Side-chain swaps in a minibinder against ComFB

The target is the late competence development protein ComFB from Marinitoga.

Target sequence: MIIEKYHITNVMEHIVEEITNEMFAMPNIDMCICDRCRADVIALALNHLHPKYVVTEKGRLYSELQNYTFQTRAEVLTEVLKAMEKVKEHPSHPKEESIYRNEENIDLDELEKHFENISNNKKNK

Starting binder sequence: SMSKKERKKLLIRLVMTEAQIEEAKELIEKLEKDKDGDKEVLEFFKKRLKNLQEKFDEIMEALEKDTEERNQ

Predicted structure:
């Protein structure tokens, strides 16, 4: 909402969107990644969080976002993870329309090397 | 023995589960130091950590079994 040069913004919208986008970019995300599912996760998470309205001038929003506490991030992540579970089980579209993340661009040799390092460390302890 | 595609999928899940375990441990440590913090959020991440550790162990067991079968 805008009144002259002043913007009235719920800062939780930006925090929820940022964390949801981080989750949806994960290589092994196990749910539909379409725009509708992502929007449903954001909306569900926001409905379980208390809004935090601030008045800013255009261009100051970033400093407000950078000041949120570790506790706030943990609360948002909790509600995003819960919302992801719900949307995964009950998407707003038919399940056959689901889109899943493609994993083909990940370097297999680095993955195998990482596994071997973990397995060898268990034997050396 | 599993296919190459199935093995790659488990390897990706191993790396991601490991990263999620480390994130949960960091969150739990910080939340425990905050005496005014929300106890429900703390318990959520403690349960998440336990579930992630179980997933990690299952993935490691499956990969180690598949590796043994390939080396015979």

All structures and effects described here are computed predictions, unverified by experiment.

The first design carries L11H/M16I/E23L/R48Y, and the predicted result is much weaker binding. In the binder's first helix, His11 adds hydrogen bonds but puts a polar ring against the target's Leu111 and Phe115. Ile16 keeps only target Asn28, whereas the longer Met16 also reached Met26 and Pro27. Either change could cost hydrophobic packing.

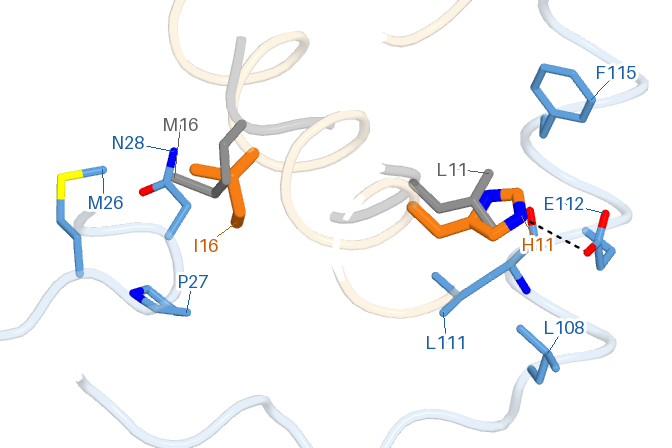
L11H and M16I near target Met26, Pro27, Asn28, Leu111 and Phe115, with old side chains gray, new ones orange and target residues blue. These views use one predicted model apiece and draw its polar contacts as dashes; the text goes by what most predictions agree on, which may be fewer bonds.

With L11F/V15I/K30Y/T67K, the binder is expected to bind far less tightly. Phe11 and Ile15 keep their predecessors' partners, including target Leu111, while Tyr30 reaches target Gln71 and Lys67 pairs with target Glu116. These gains do not explain the decline, though enlarging positions 11 and 15 together may crowd the helix.

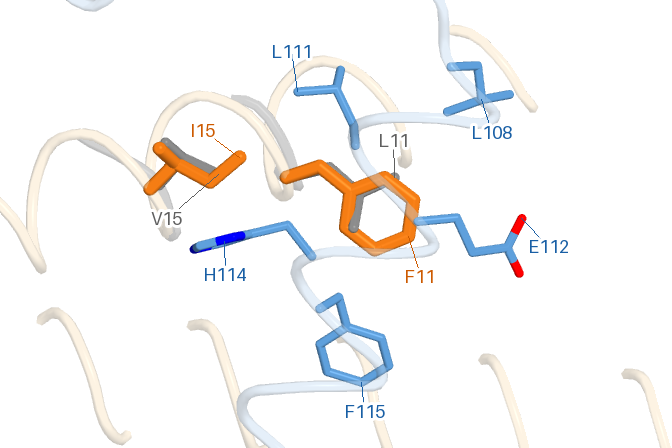
L11F and V15I beside target Leu111, His114 and Phe115.

Grafting K8I/F44W/L63W onto the starting binder greatly loosens its predicted grip. In the second helix, Trp44 meets the same target residues as Phe44 (Thr78, Leu81 and Lys82), and Trp63 adds a hydrogen bond to target Glu112. The binder's Phe45 and Phe56 lose contacts, suggesting that the bulky rings displace this helix.

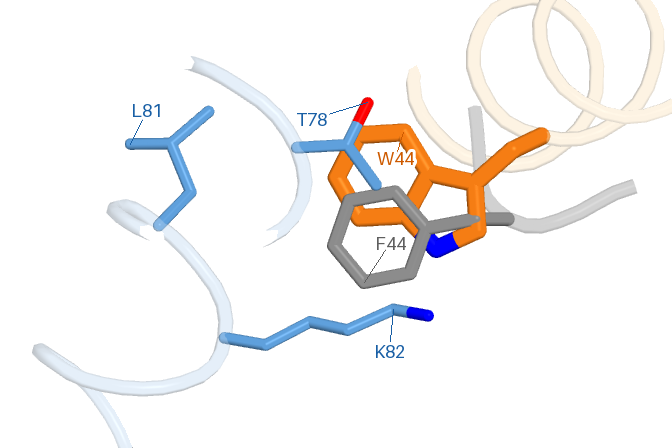
F44W against target Thr78, Leu81 and Lys82.

Were the binder to take on L27M/F44W, the predicted result would be a loss of binding. Met27 retains target Phe70 and adds Ala74, while Trp44 again finds no new partner. Tryptophan may fit poorly here, but the contacts show no clear cause.

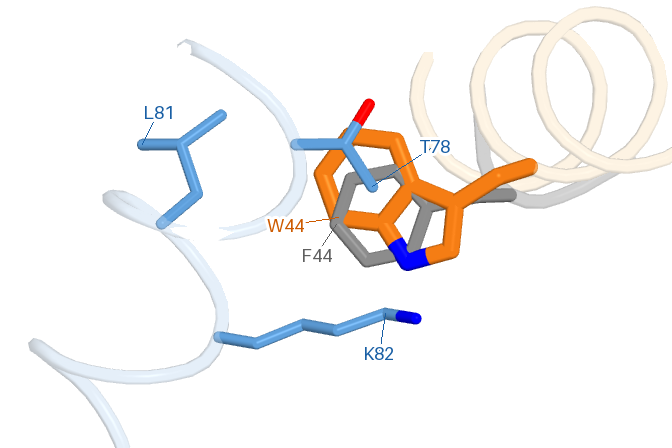
F44W beside target Thr78, Leu81 and Lys82.

Relative to the starting binder, K30R/D38N strengthens the modelled association. Arg30 rests on target Phe70 as lysine did. Asp38, in the loop between the binder's helices, lay near the like-charged target Glu75, and neutral asparagine probably relieves that repulsion. This becomes the best design so far.

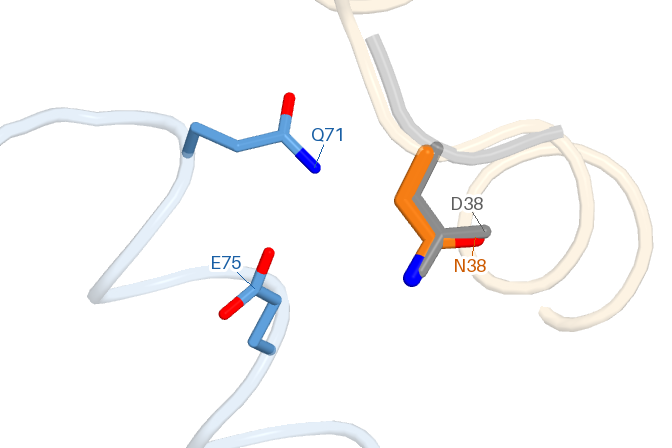
D38N near target Gln71 and Glu75.

Should the binder carry L14A/L63Y, its predicted affinity will hold about steady. Both positions still touch target Phe115, and the Tyr63 hydroxyl bonds to target Glu116. The hydrogen bond from binder Glu18 to target His114 disappears, so gains and losses may cancel. Neither swap is kept.

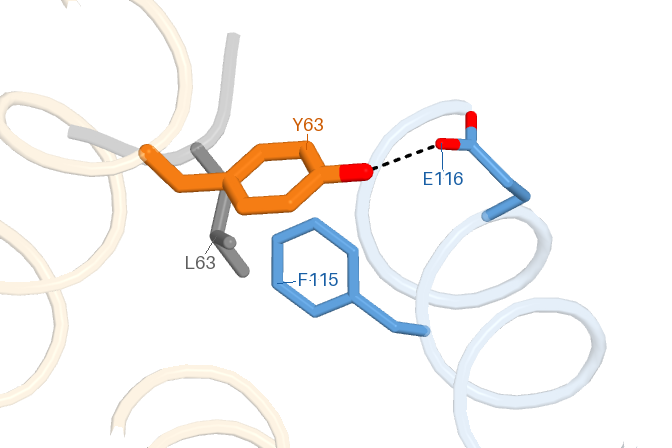
L63Y beside target Phe115 and Glu116.

For L27I/D36N/E64N, the prediction is enhanced binding. Ile27 stays on target Phe70, Asn36 has no stable partner, and Asn64 gives up a salt bridge to target Lys122. The contacts leave the gain unexplained, although a better fit at position 27 or less negative charge in the loop could contribute. All three swaps carry forward.

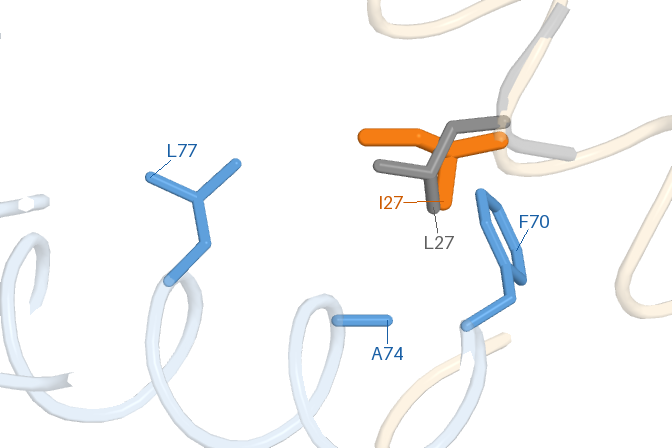
L27I near target Phe70, Ala74 and Leu77.

With I27S/G37A/N64A, the binder is expected to bind much less tightly than the best design so far. Small, polar Ser27 only grazes target Phe70, which isoleucine covered. Positions 37 and 64 have only marginal contact before and after, making the lost hydrophobic packing the likeliest cause.

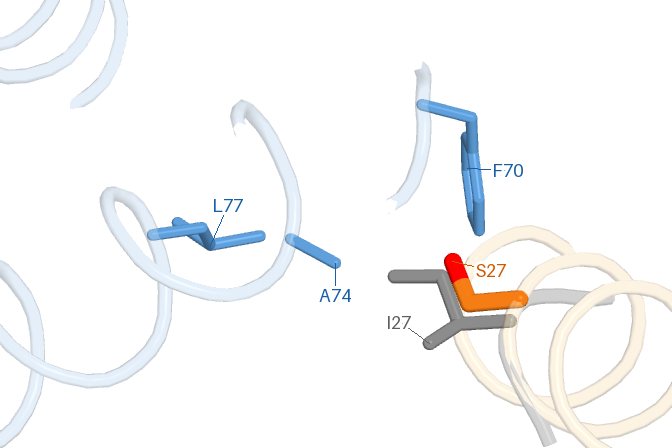
I27S near target Phe70, Ala74 and Leu77.

Grafting L31T/R48L/L63P onto the best design so far leaves its predicted grip about the same. Thr31 trades packing on target Phe70 for a hydrogen bond to Gln71. Leu48 withdraws from target Leu81, and Pro63 leaves target Phe115, suggesting that these contacts are peripheral. The swaps are not retained.

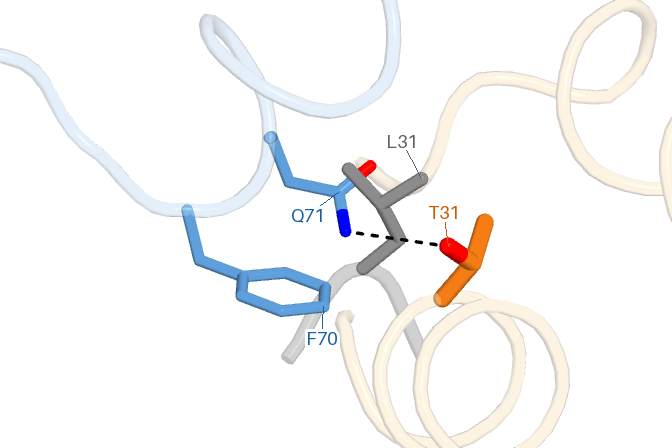
L31T beside target Phe70 and Gln71.

Were the binder to adopt I12V/I27G/L63F, binding would be predicted to weaken. The shorter Val12 loses target Leu111 while gaining Glu103, and Gly27 has no side chain to cover target Phe70. Phe63 broadens its contacts, apparently without compensating. As with serine, the evidence points toward a need for nonpolar bulk at position 27.

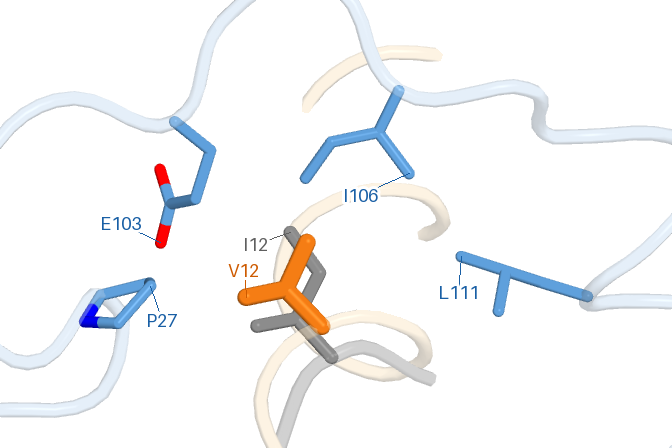
I12V among target Pro27, Glu103, Ile106 and Leu111.

Relative to the best design so far, V41T/D57E/E58S/N64E hardly alters the modelled association. Thr41, similar in shape to valine, stays on target Ala74 and Glu75. Glu57 and Glu64 both form salt bridges with target Lys122, but exposed ion pairs often yield little because water competes for them. These swaps are set aside.

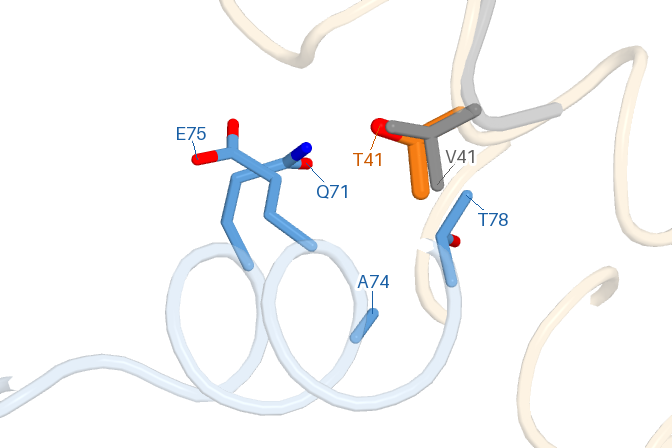
V41T near target Ala74 and Glu75.

Should the binder carry R13N/D34M/G37A/N64E, its affinity is predicted to rise. Met34 lies against target Gln71, which aspartate only brushed, and the backbone of binder Asn38 now bonds to that glutamine. Glu64 regains target Phe115 and Lys122, but it also appeared in the preceding design without a net gain, so a better seated, less acidic loop may matter more. This is now the best design so far.

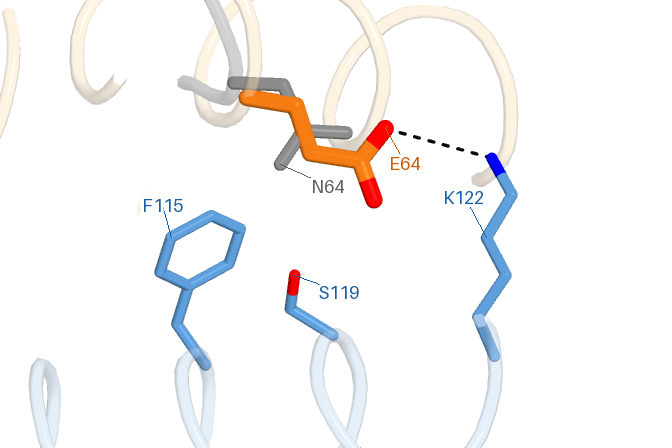
N64E beside target Phe115, Ser119 and Lys122.

For K9Q/N13R/N36D/N38D, the prediction is sharply reduced binding. Asp38 keeps the backbone bond to target Gln71 but loses asparagine's hydrogen bond to target Glu75. With Asp36, it returns negative charge to the loop near that glutamate, probably restoring repulsion. Positions 9 and 13 scarcely engage the target.

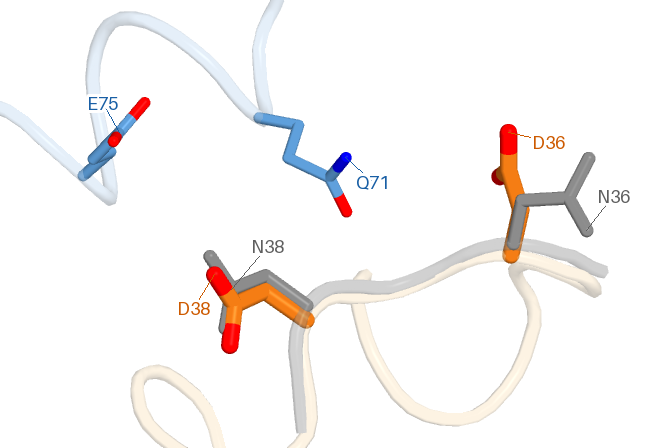
N38D and N36D near target Gln71 and Glu75.

With I12L/I27T/R70K, the binder is expected to bind about as tightly. Leu12 keeps target Pro27, Glu103 and Ile106 and adds Asn28, while binder Lys70 has no lasting contact. Thr27 still packs against target Phe70, suggesting that its branched shape and methyl group supply what serine lacks. The best design so far stands.

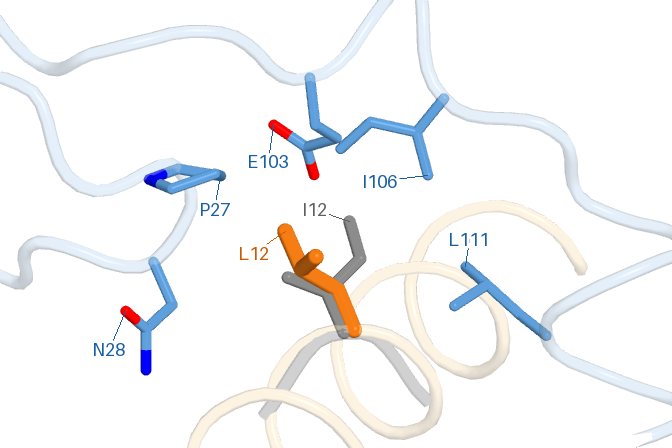
I12L among target Pro27, Asn28, Glu103 and Ile106.

Grafting L31I/E64G onto that design leaves its predicted grip essentially unchanged. Ile31 preserves leucine's contacts with target Phe70 and Gln71. Gly64 forfeits the salt bridge to target Lys122, further evidence that this pair is dispensable. Neither swap is adopted.

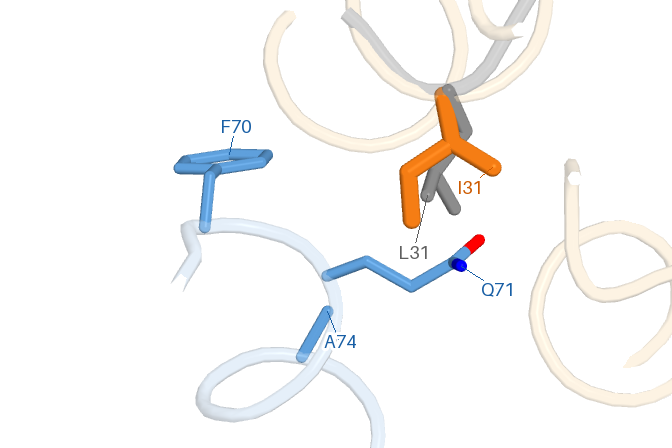
L31I beside target Phe70 and Gln71.

Were the binder to take on E23L/I27M/L31W/L63R, a loss of binding would be expected. Met27 and Trp31 both extend to target Ala74, and Trp31 also reaches Glu75. However, binder Asn38 loses its backbone bond to target Gln71, perhaps because the added bulk shifts the loop. Binder Arg7 and Glu18 also lose their bonds to target Glu112 and His114.

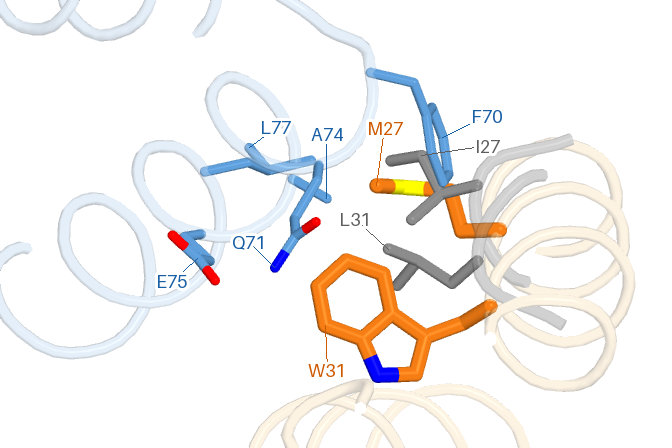
L31W and I27M near target Phe70, Gln71, Ala74 and Glu75.

Relative to the best design so far, L11M/V15L/R30E/L63H weakens the modelled association. Met11 shifts from target Phe115 toward Leu108, Leu15 exchanges target His114 for Phe115, and His63 largely leaves Phe115. Glu30 stays on target Phe70 but reverses the charge. Disturbed packing around Phe115 is a plausible cause, though no swap is tested alone.

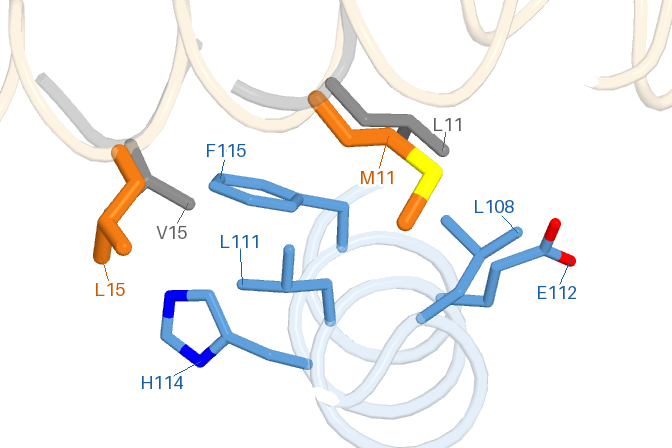
L11M and V15L beside target Leu108, Leu111, His114 and Phe115.

The best design overall carries R13N/L27I/K30R/D34M/D36N/G37A/D38N and is predicted to bind much more tightly than the starting binder.

Final binder sequence: SMSKKERKKLLINLVMTEAQIEEAKEIIERLEKMKNANKEVLEFFKKRLKNLQEKFDEIMEALEKDTEERNQ

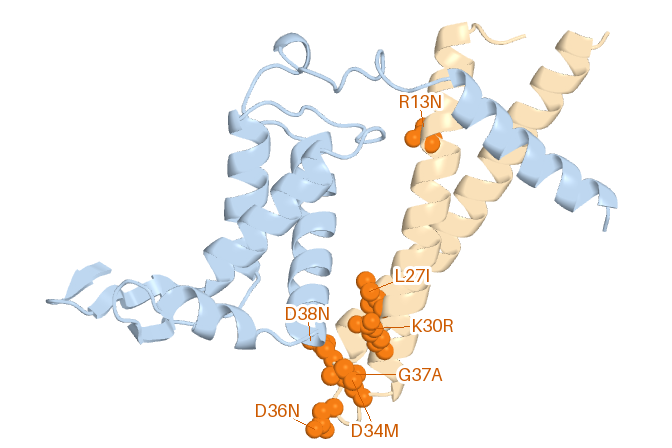
The final complex, with the target pale blue, the binder pale orange and side chains differing from the start as orange spheres.

The predictions favor closely fitting hydrophobic residues on two target patches, although the grouped swaps leave individual contributions uncertain. Around target Leu111, Phe115 and Ile118, they favor keeping binder Leu11, Val15, Phe56 and Met60, with Met16 on the nearby target Met26 and Pro27. Along the target helix from Phe70 to Lys82, they favor a branched residue such as isoleucine at binder position 27, a medium-sized one at 31, and phenylalanine at 44 and 45.

Near target Gln71 and Glu75, the predictions favor a less acidic binder loop, with Met34, Asn36 and Asn38, while salt bridges to target Lys122 appear optional. They disfavor aspartate at 38, serine or glycine at 27, replacements at 11 and 15, and tryptophan at 31, 44 or 63, where extra bulk brings no predicted benefit in the combinations tried.